Edits to a minibinder against Hexamitinae ribosomal protein L12

This site on ribosomal protein L12 from Hexamitinae presents several kinds of chemistry at once. Its strands carry positively charged side chains beside a tyrosine, while a neighbouring loop and helices mix serine hydroxyls with aliphatic groups. A binder has to cover the nonpolar parts while compensating polar groups for the water they lose.

Target sequence: MPPKVDPNGEFDLYLRVKGGVALPAQSIAPKVGPYGLNPKMVGDKIMQETAAQGYKGIKVSIRLHSKQRQPTVFILPSSSTLIIKALKEGPRSEPKGTAHTHEGTIPFESIIDIAKQLRFKSYSQELSGTVREILGTCHSIGCNVNYNNSVMHPHDLIEKIQDGEVDVPQYDAPVDQLA

Starting binder, a helical protein of 66 residues: SEEEVDKAFDELMFYADTPEEPKAYEEKFDELIEKLKKENEDDVIIQEDLEMIIDMFEQRKKRQQQ

Computed backbone of the complex, before any changes:
Amino acid sequence: MPPKVDPNGEFDLYLRVKGGVALPAQSIAPKVGPYGLNPKMVGDKIMQETAAQGYKGIKVSIRLHSKQRQPTVFILPSSSTLIIKALKEGPRSEPKGTAHTHEGTIPFESIIDIAKQLRFKSYSQELSGTVREILGTCHSIGCNVNYNNSVMHPHDLIEKIQDGEVDVPQYDAPVDQLA
Amino acid sequence: SEEEVDKAFDELMFYADTPEEPKAYEEKFDELIEKLKKENEDDVIIQEDLEMIIDMFEQRKKRQQQ
């Protein structure tokens, strides 16, 4: 049982949900009811926000921030969910969604964009370290990378980055985005 | 099962976000983390979600020490 908190105060709840799915109030009520939040309102906000950000059908972790009984949904980004989202947004010539196989291909530019989104969480001083971490996740998921019009296994691209054959630009998030 | 995983994540979120001293739950947290890592070693999404919760718990412990 979660501890009781002041429902009119400011607090966070962490939930793991399937994005863009209409969540019945009965499935949400046990998680948010003890905190005084309206299960229908919370379920609707979760569905709307996760669908709007492109996570329909993808299981994601969220931070539900409540202030004066008003919930706000923040989707917590992870490498695997961003990669799966990018695979579902891949070239329209192929069907979306597969089991975790190597048939999926993600453009290297998408990997750079994912690395930029996750840069604020990284202890690495360089974006290239974050990029290699994301390529490692691609390997575990079983997808390949489209680099310079060539489909490449993530491990091979990691080696090229380590050898200096692929130039990854330096990137730090702007200070006002961090605040 | 999926239901068992969901329940375990709720328990981990409770330990990571409880107002009580985080060291009081450290052993239970670590045991549940290791259990879920072993039981779900082939699920990359679960592994990353576990790492996120570990980071939240570590950050919570650092704030408590200050």
């Amino acid at each position: 049982m979660p501890p009781k908190v002041d429902p009119n105060g400011e607090f966070d709840l962490y939930l793991r949900v399937k994005g863009g799915v209409a969540l019945p109030a009965q499935s949400i009520a046990p998680k948010v009811g003890p905190y005084g939040l309206n299960p229908k309102m919370v379920g609707d906000k979760i569905m709307q926000e996760t669908a709007a950000q492109g996570y329909k059908g993808i299981k994601v972790s969220i931070r539900l921030h409540s202030k004066q009984r008003q919930p706000t949904v923040f989707i917590l980004p992870s490498s695997s969910t961003l990669i799966i989202k990018a695979l579902k947004e891949g070239p329209r010539s192929e069907p979306k969604g597969t089991a975790h196989t190597h048939e999926g291909t993600i453009p290297f530019e998408s990997i750079i964009d994912i690395a930029k989104q996750l840069r604020f969480k990284s202890y690495s001083q360089e974006l290239s370290g974050t990029v290699r971490e994301i390529l490692g996740t691609c390997h575990s998921i079983g997808c390949n990378v489209n680099y310079n019009n060539s489909v490449m296994h993530p491990h091979d691209l990691i080696e090229k980055i380590q050898d200096g054959e692929v130039d990854v630009p330096q990137y730090d998030a702007p200070v006002d985005q961090l605040a | 099962s999926e239901e068992e995983v969901d329940k375990a994540f709720d328990e981990l979120m409770f330990y990571a976000d409880t107002p009580e001293e985080p060291k009081a739950y450290e052993e239970k947290f670590d045991e549940l983390i290791e259990k879920l890592k072993k039981e779900n070693e082939d699920d990359v999404i679960i592994q990353e979600d576990l790492e996120m919760i570990i980071d939240m718990f570590e950050q919570r412990k650092k704030r408590q020490q200050q």

All structures and changes in binding described here were computed, and none was measured. Each mutant was made from the working design, meaning the best binder up to that point, and compared with it.

The first mutant combined D10V in helix 1 with E48M in helix 3. Binder D10 had grazed target K31, while E48 lay against target S78, S79 and S80 and hydrogen-bonded to S79, S80 and T137. Against the target, this form was predicted to perform worse than the starting design. It could not be placed reliably, so its contacts were unknown. Methionine cannot reproduce the glutamate's hydrogen bonds, a plausible cost, though D10V may have contributed.

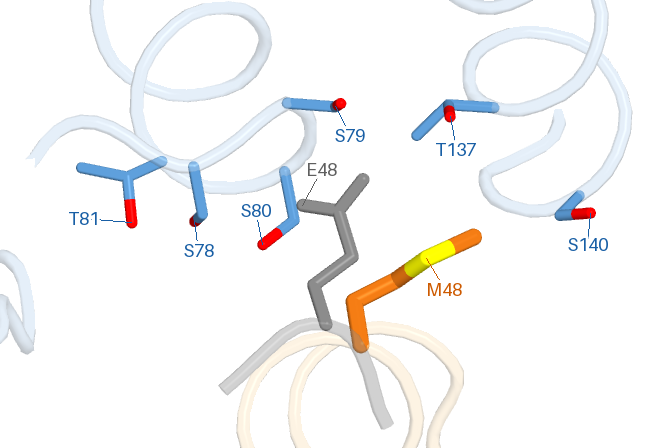
E48M beside target S78, S79, S80, T81, T137 and S140, with the old side chain gray, the new one orange and target residues blue. Only one of the repeated predictions is pictured each time, with dashes for its possible hydrogen bonds; the text goes by what most predictions agree on, which may be fewer bonds.

F9L and D49R changed two binder residues that met target R16, F9 by packing and D49 through a salt bridge. With both introduced, the predicted affinity fell. No dependable binding position emerged. An arginine facing R16 would replace attraction with repulsion, but that effect could not be separated from the loss of the ring.

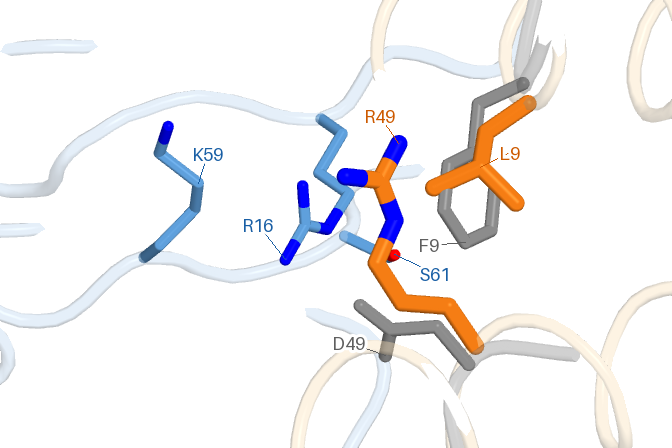
D49R and F9L laid onto the earlier design's pose, near target R16, K59 and S61.

D17N replaced a helix 1 aspartate that rested against target Y14. The edit appeared to improve modelled binding and was carried forward. N17 packed against target L13 and Y14, hydrogen-bonded to the Y14 backbone, and used its own backbone to bond to target Y35. Binder M13 also reached target L15 and R16, although E48 lost its packing on target S80. Unlike a carboxylate, an amide can donate a hydrogen bond, which probably suited the exposed strand backbone.

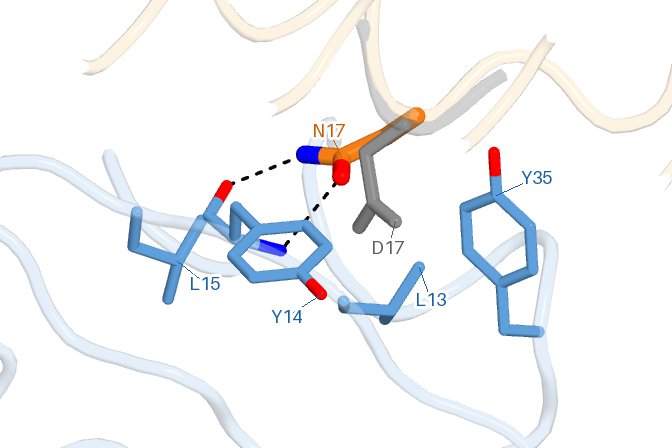
D17N near target L13, Y14, L15 and Y35, with the old binder laid onto the new pose.

F9W enlarged the binder ring that lay against target R16. The F9W form was computed to perform worse than the working design. Tryptophan still packed on R16 and found no further partner, so the contacts did not explain the loss. The larger ring may simply have fitted less comfortably.

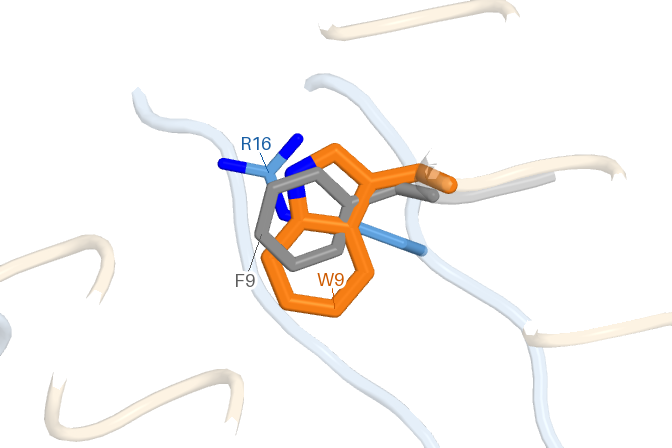
F9W beside target R16.

P19G and E21H altered the loop after helix 1, where binder P19 brushed target Y35 and E21 had no lasting contact. With these edits, the predicted affinity held roughly steady, and neither was kept. G19 only skimmed target P3 and H21 found no partner, suggesting that these side chains contributed little.

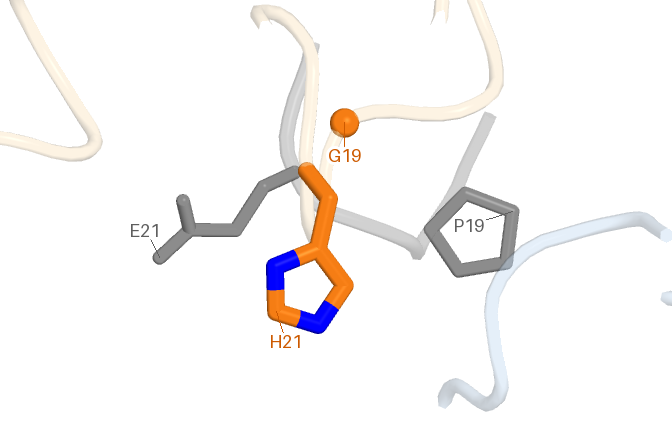
P19G and E21H, with the old binder laid onto the new pose and no target residue close enough to draw.

E2A and F9H edited helix 1, where E2 formed a salt bridge with target K59 and F9 met target R16. The pair appeared to impair predicted binding. A2 had no stable contact, while H9 stayed against R16. Binder D6 lost its salt bridge to R16, though E48 and D49 gained some packing. Weaker charge pairing was a likely cause, but neither edit was tested alone.

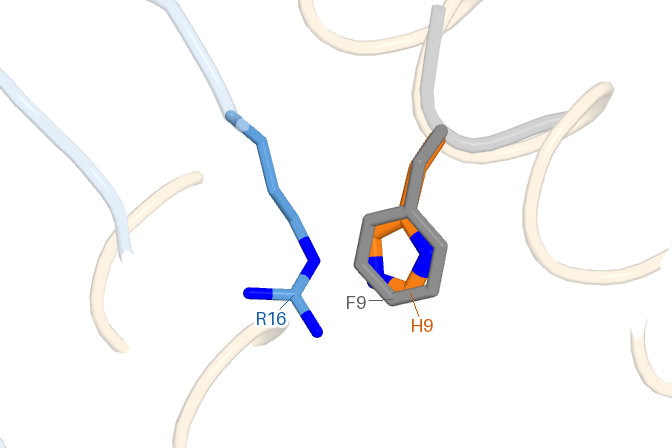
F9H beside target R16.

D10W and D49E replaced two binder aspartates. D10 now packed against target K31 and formed a salt bridge with it, and D49 paired with target R16. This form was predicted to perform far worse than the working design. Its position on the target was uncertain. Tryptophan put bulk in place of a charge, and glutamate, though still acidic, may have been too long to pair well with R16. Either could have driven the loss.

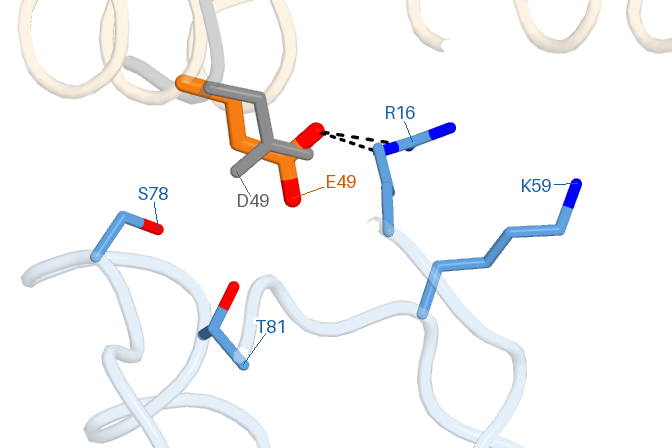
D49E with target R16, K59, S78 and T81.

M56I changed a helix 3 methionine that leaned on target Y14. With M56I introduced, the computed affinity rose, and the edit joined the working design. I56 packed on the same tyrosine, while binder N17 stopped doing so. The contacts offered no clear reason for the gain, though a branched, less flexible side chain may give up less freedom on binding.

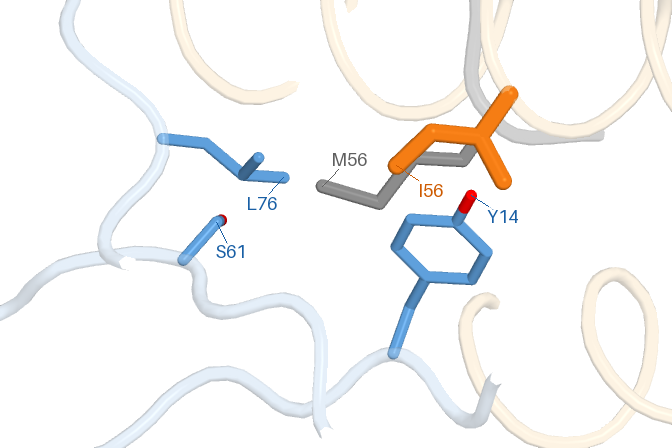
M56I with target Y14, S61 and L76.

E21Q removed the charge from a binder loop residue with no regular partner on the target. It appeared to have essentially no effect on predicted binding and was not retained. Q21 also stayed out of contact, which probably explained the result, even though binder E48 gained a hydrogen bond to target S79.

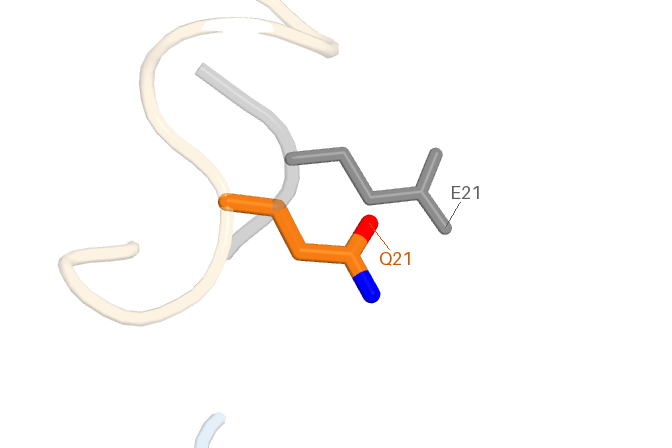
E21Q, with no target residue near enough to draw.

E2Q and D6W replaced two helix 1 acids, both salt-bridged to target K59 and D6 also to target R16. The resulting form performed worse than the working design in the prediction. Q2 hydrogen-bonded to K59, and W6 spread over target R16, V17, K18 and K59, while binder D10 lost its packing on target K31. The broader contact apparently did not repay the lost charge pairs.

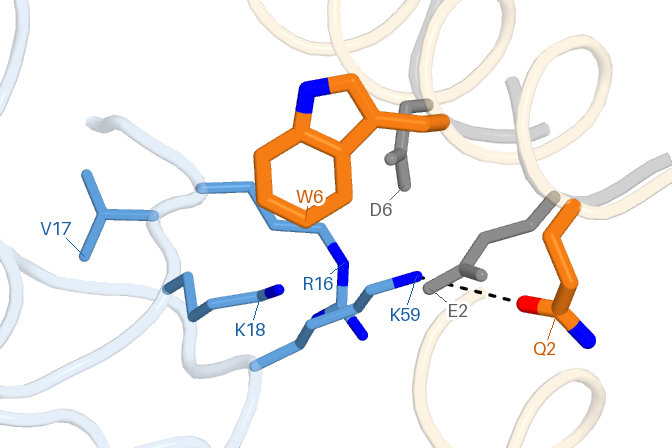
D6W and E2Q with target R16, V17, K18 and K59.

D6P and F9Y changed the binder aspartate bridging target R16 and K59 and the ring lying on R16. With both in place, the expected affinity dropped. Y9 still packed on R16, but P6 scarcely reached K59. Binder E2 lost its bridge to K59, and D10 and M13 lost some packing, although binder R63 gained a bridge to target D12. Proline removed a charge and may have distorted helix 1, leaving the tyrosine's share unclear.

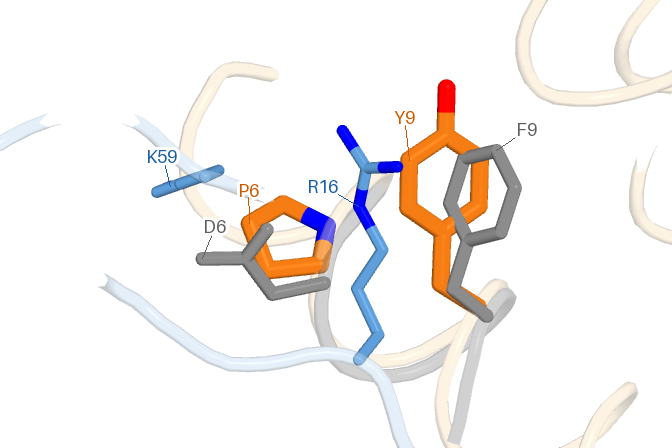
D6P and F9Y beside target R16 and K59.

E2L and V44N replaced the binder glutamate paired with target K59 and a helix 3 valine resting on target S140. Together they appeared to weaken modelled binding. L2 made no lasting contact, whereas N44 kept the packing on S140 and added a hydrogen bond. Binder I45 moved from target I84 to I141. The missing salt bridge, or a polar amide near aliphatic residues, could have accounted for the decline.

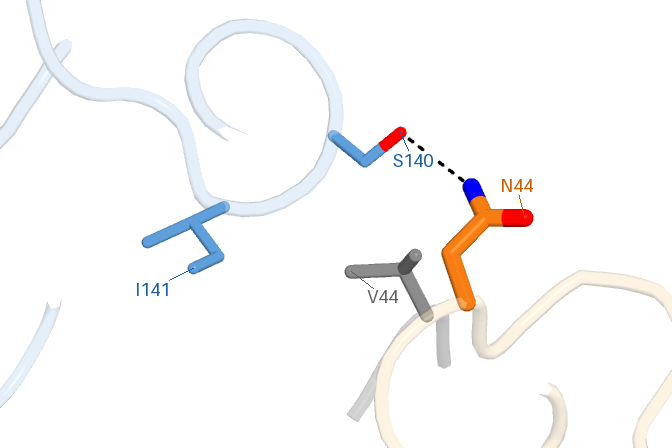
V44N beside target S140 and I141.

E20R reversed the charge of a binder loop residue that lightly touched target K4. The E20R form was predicted to perform on a par with the working design, which stayed unchanged. R20 did not settle against the target, suggesting that the earlier touch had been worth little.

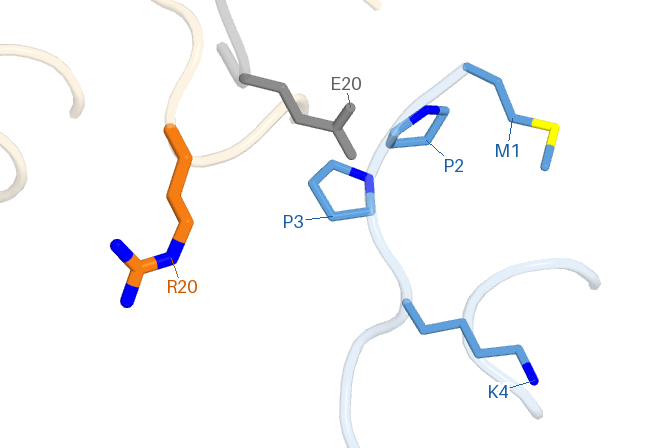
E20R with target M1, P2, P3 and K4.

P22G changed a helix 2 proline with no persistent target contact, and I45V shortened a helix 3 residue packed against target I84. With the pair introduced, the predicted affinity rose, and both edits were kept. G22 remained out of contact, and V45 only grazed target S80 and I84. These contacts did not account for the gain. Either edit might have let the helices seat more easily.

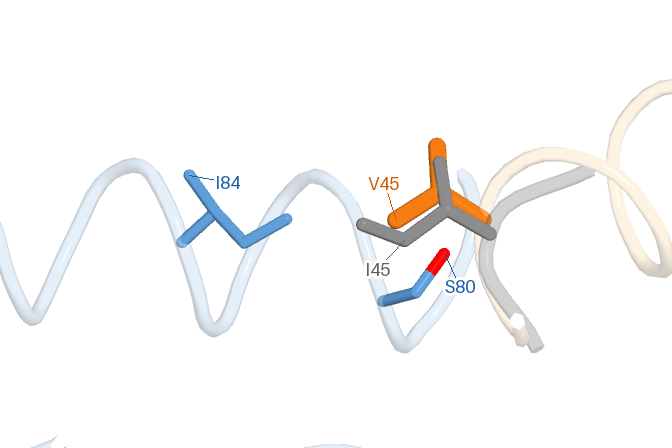
I45V beside target S80 and I84.

M13N and E21A replaced a helix 1 methionine lying across target Y14, L15 and R16 and a loop glutamate that just reached target M1. The edits appeared to impair computed binding. N13 packed on target L13 and hydrogen-bonded to the Y14 backbone, contacts that binder N17 lost as the binder shifted. Binder F9 and L12 moved onto Y14, E2 paired with R16, and D6 lost its bridge to target K59. Since other edits at position 21 had made little difference, losing the methionine's nonpolar reach was the likelier cause.

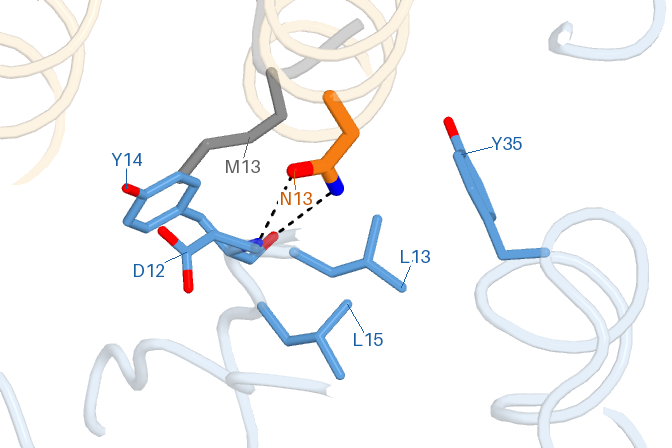
M13N near target D12, L13, Y14, L15 and Y35, with the old binder laid onto the new pose.

The best design overall carried D17N, P22G, I45V and M56I, and was predicted to bind far better than the starting binder, with a confidently modelled interface.

Final sequence: SEEEVDKAFDELMFYANTPEEGKAYEEKFDELIEKLKKENEDDVVIQEDLEMIIDIFEQRKKRQQQ

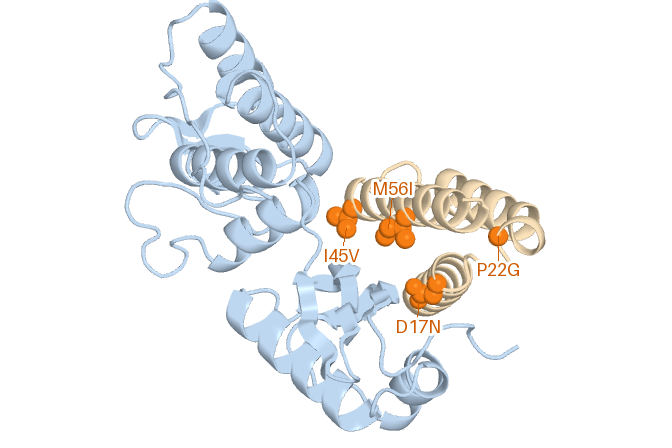
The whole final complex, with the target pale blue, the binder pale orange and side chains that differ from the start as orange spheres.

The predictions favored acidic side chains facing the target's basic residues: binder E2 and D6 at K59, D6 and D49 at R16, and D10 at K31. They also favored keeping binder E48, which hydrogen-bonded to target S79 and S80. Every mutant that changed one of these acids fared worse, although each carried two edits. Along the target strand bearing Y14 and R16, single edits supported a neutral amide at binder position 17, isoleucine over methionine at 56, and phenylalanine over tryptophan at 9. Nonpolar binder residues supplied further packing, with M13 on that strand, M52 on target L76, and V44 on target S140 and I141. Glycine at binder position 22 and valine at 45 were supported only as a pair.

On this evidence, the changes to avoid were trading salt bridges for bulk, placing proline in helix 1, and making binder positions 13 or 44 polar. Edits confined to binder loop positions 19 to 21 offered no clear predicted benefit.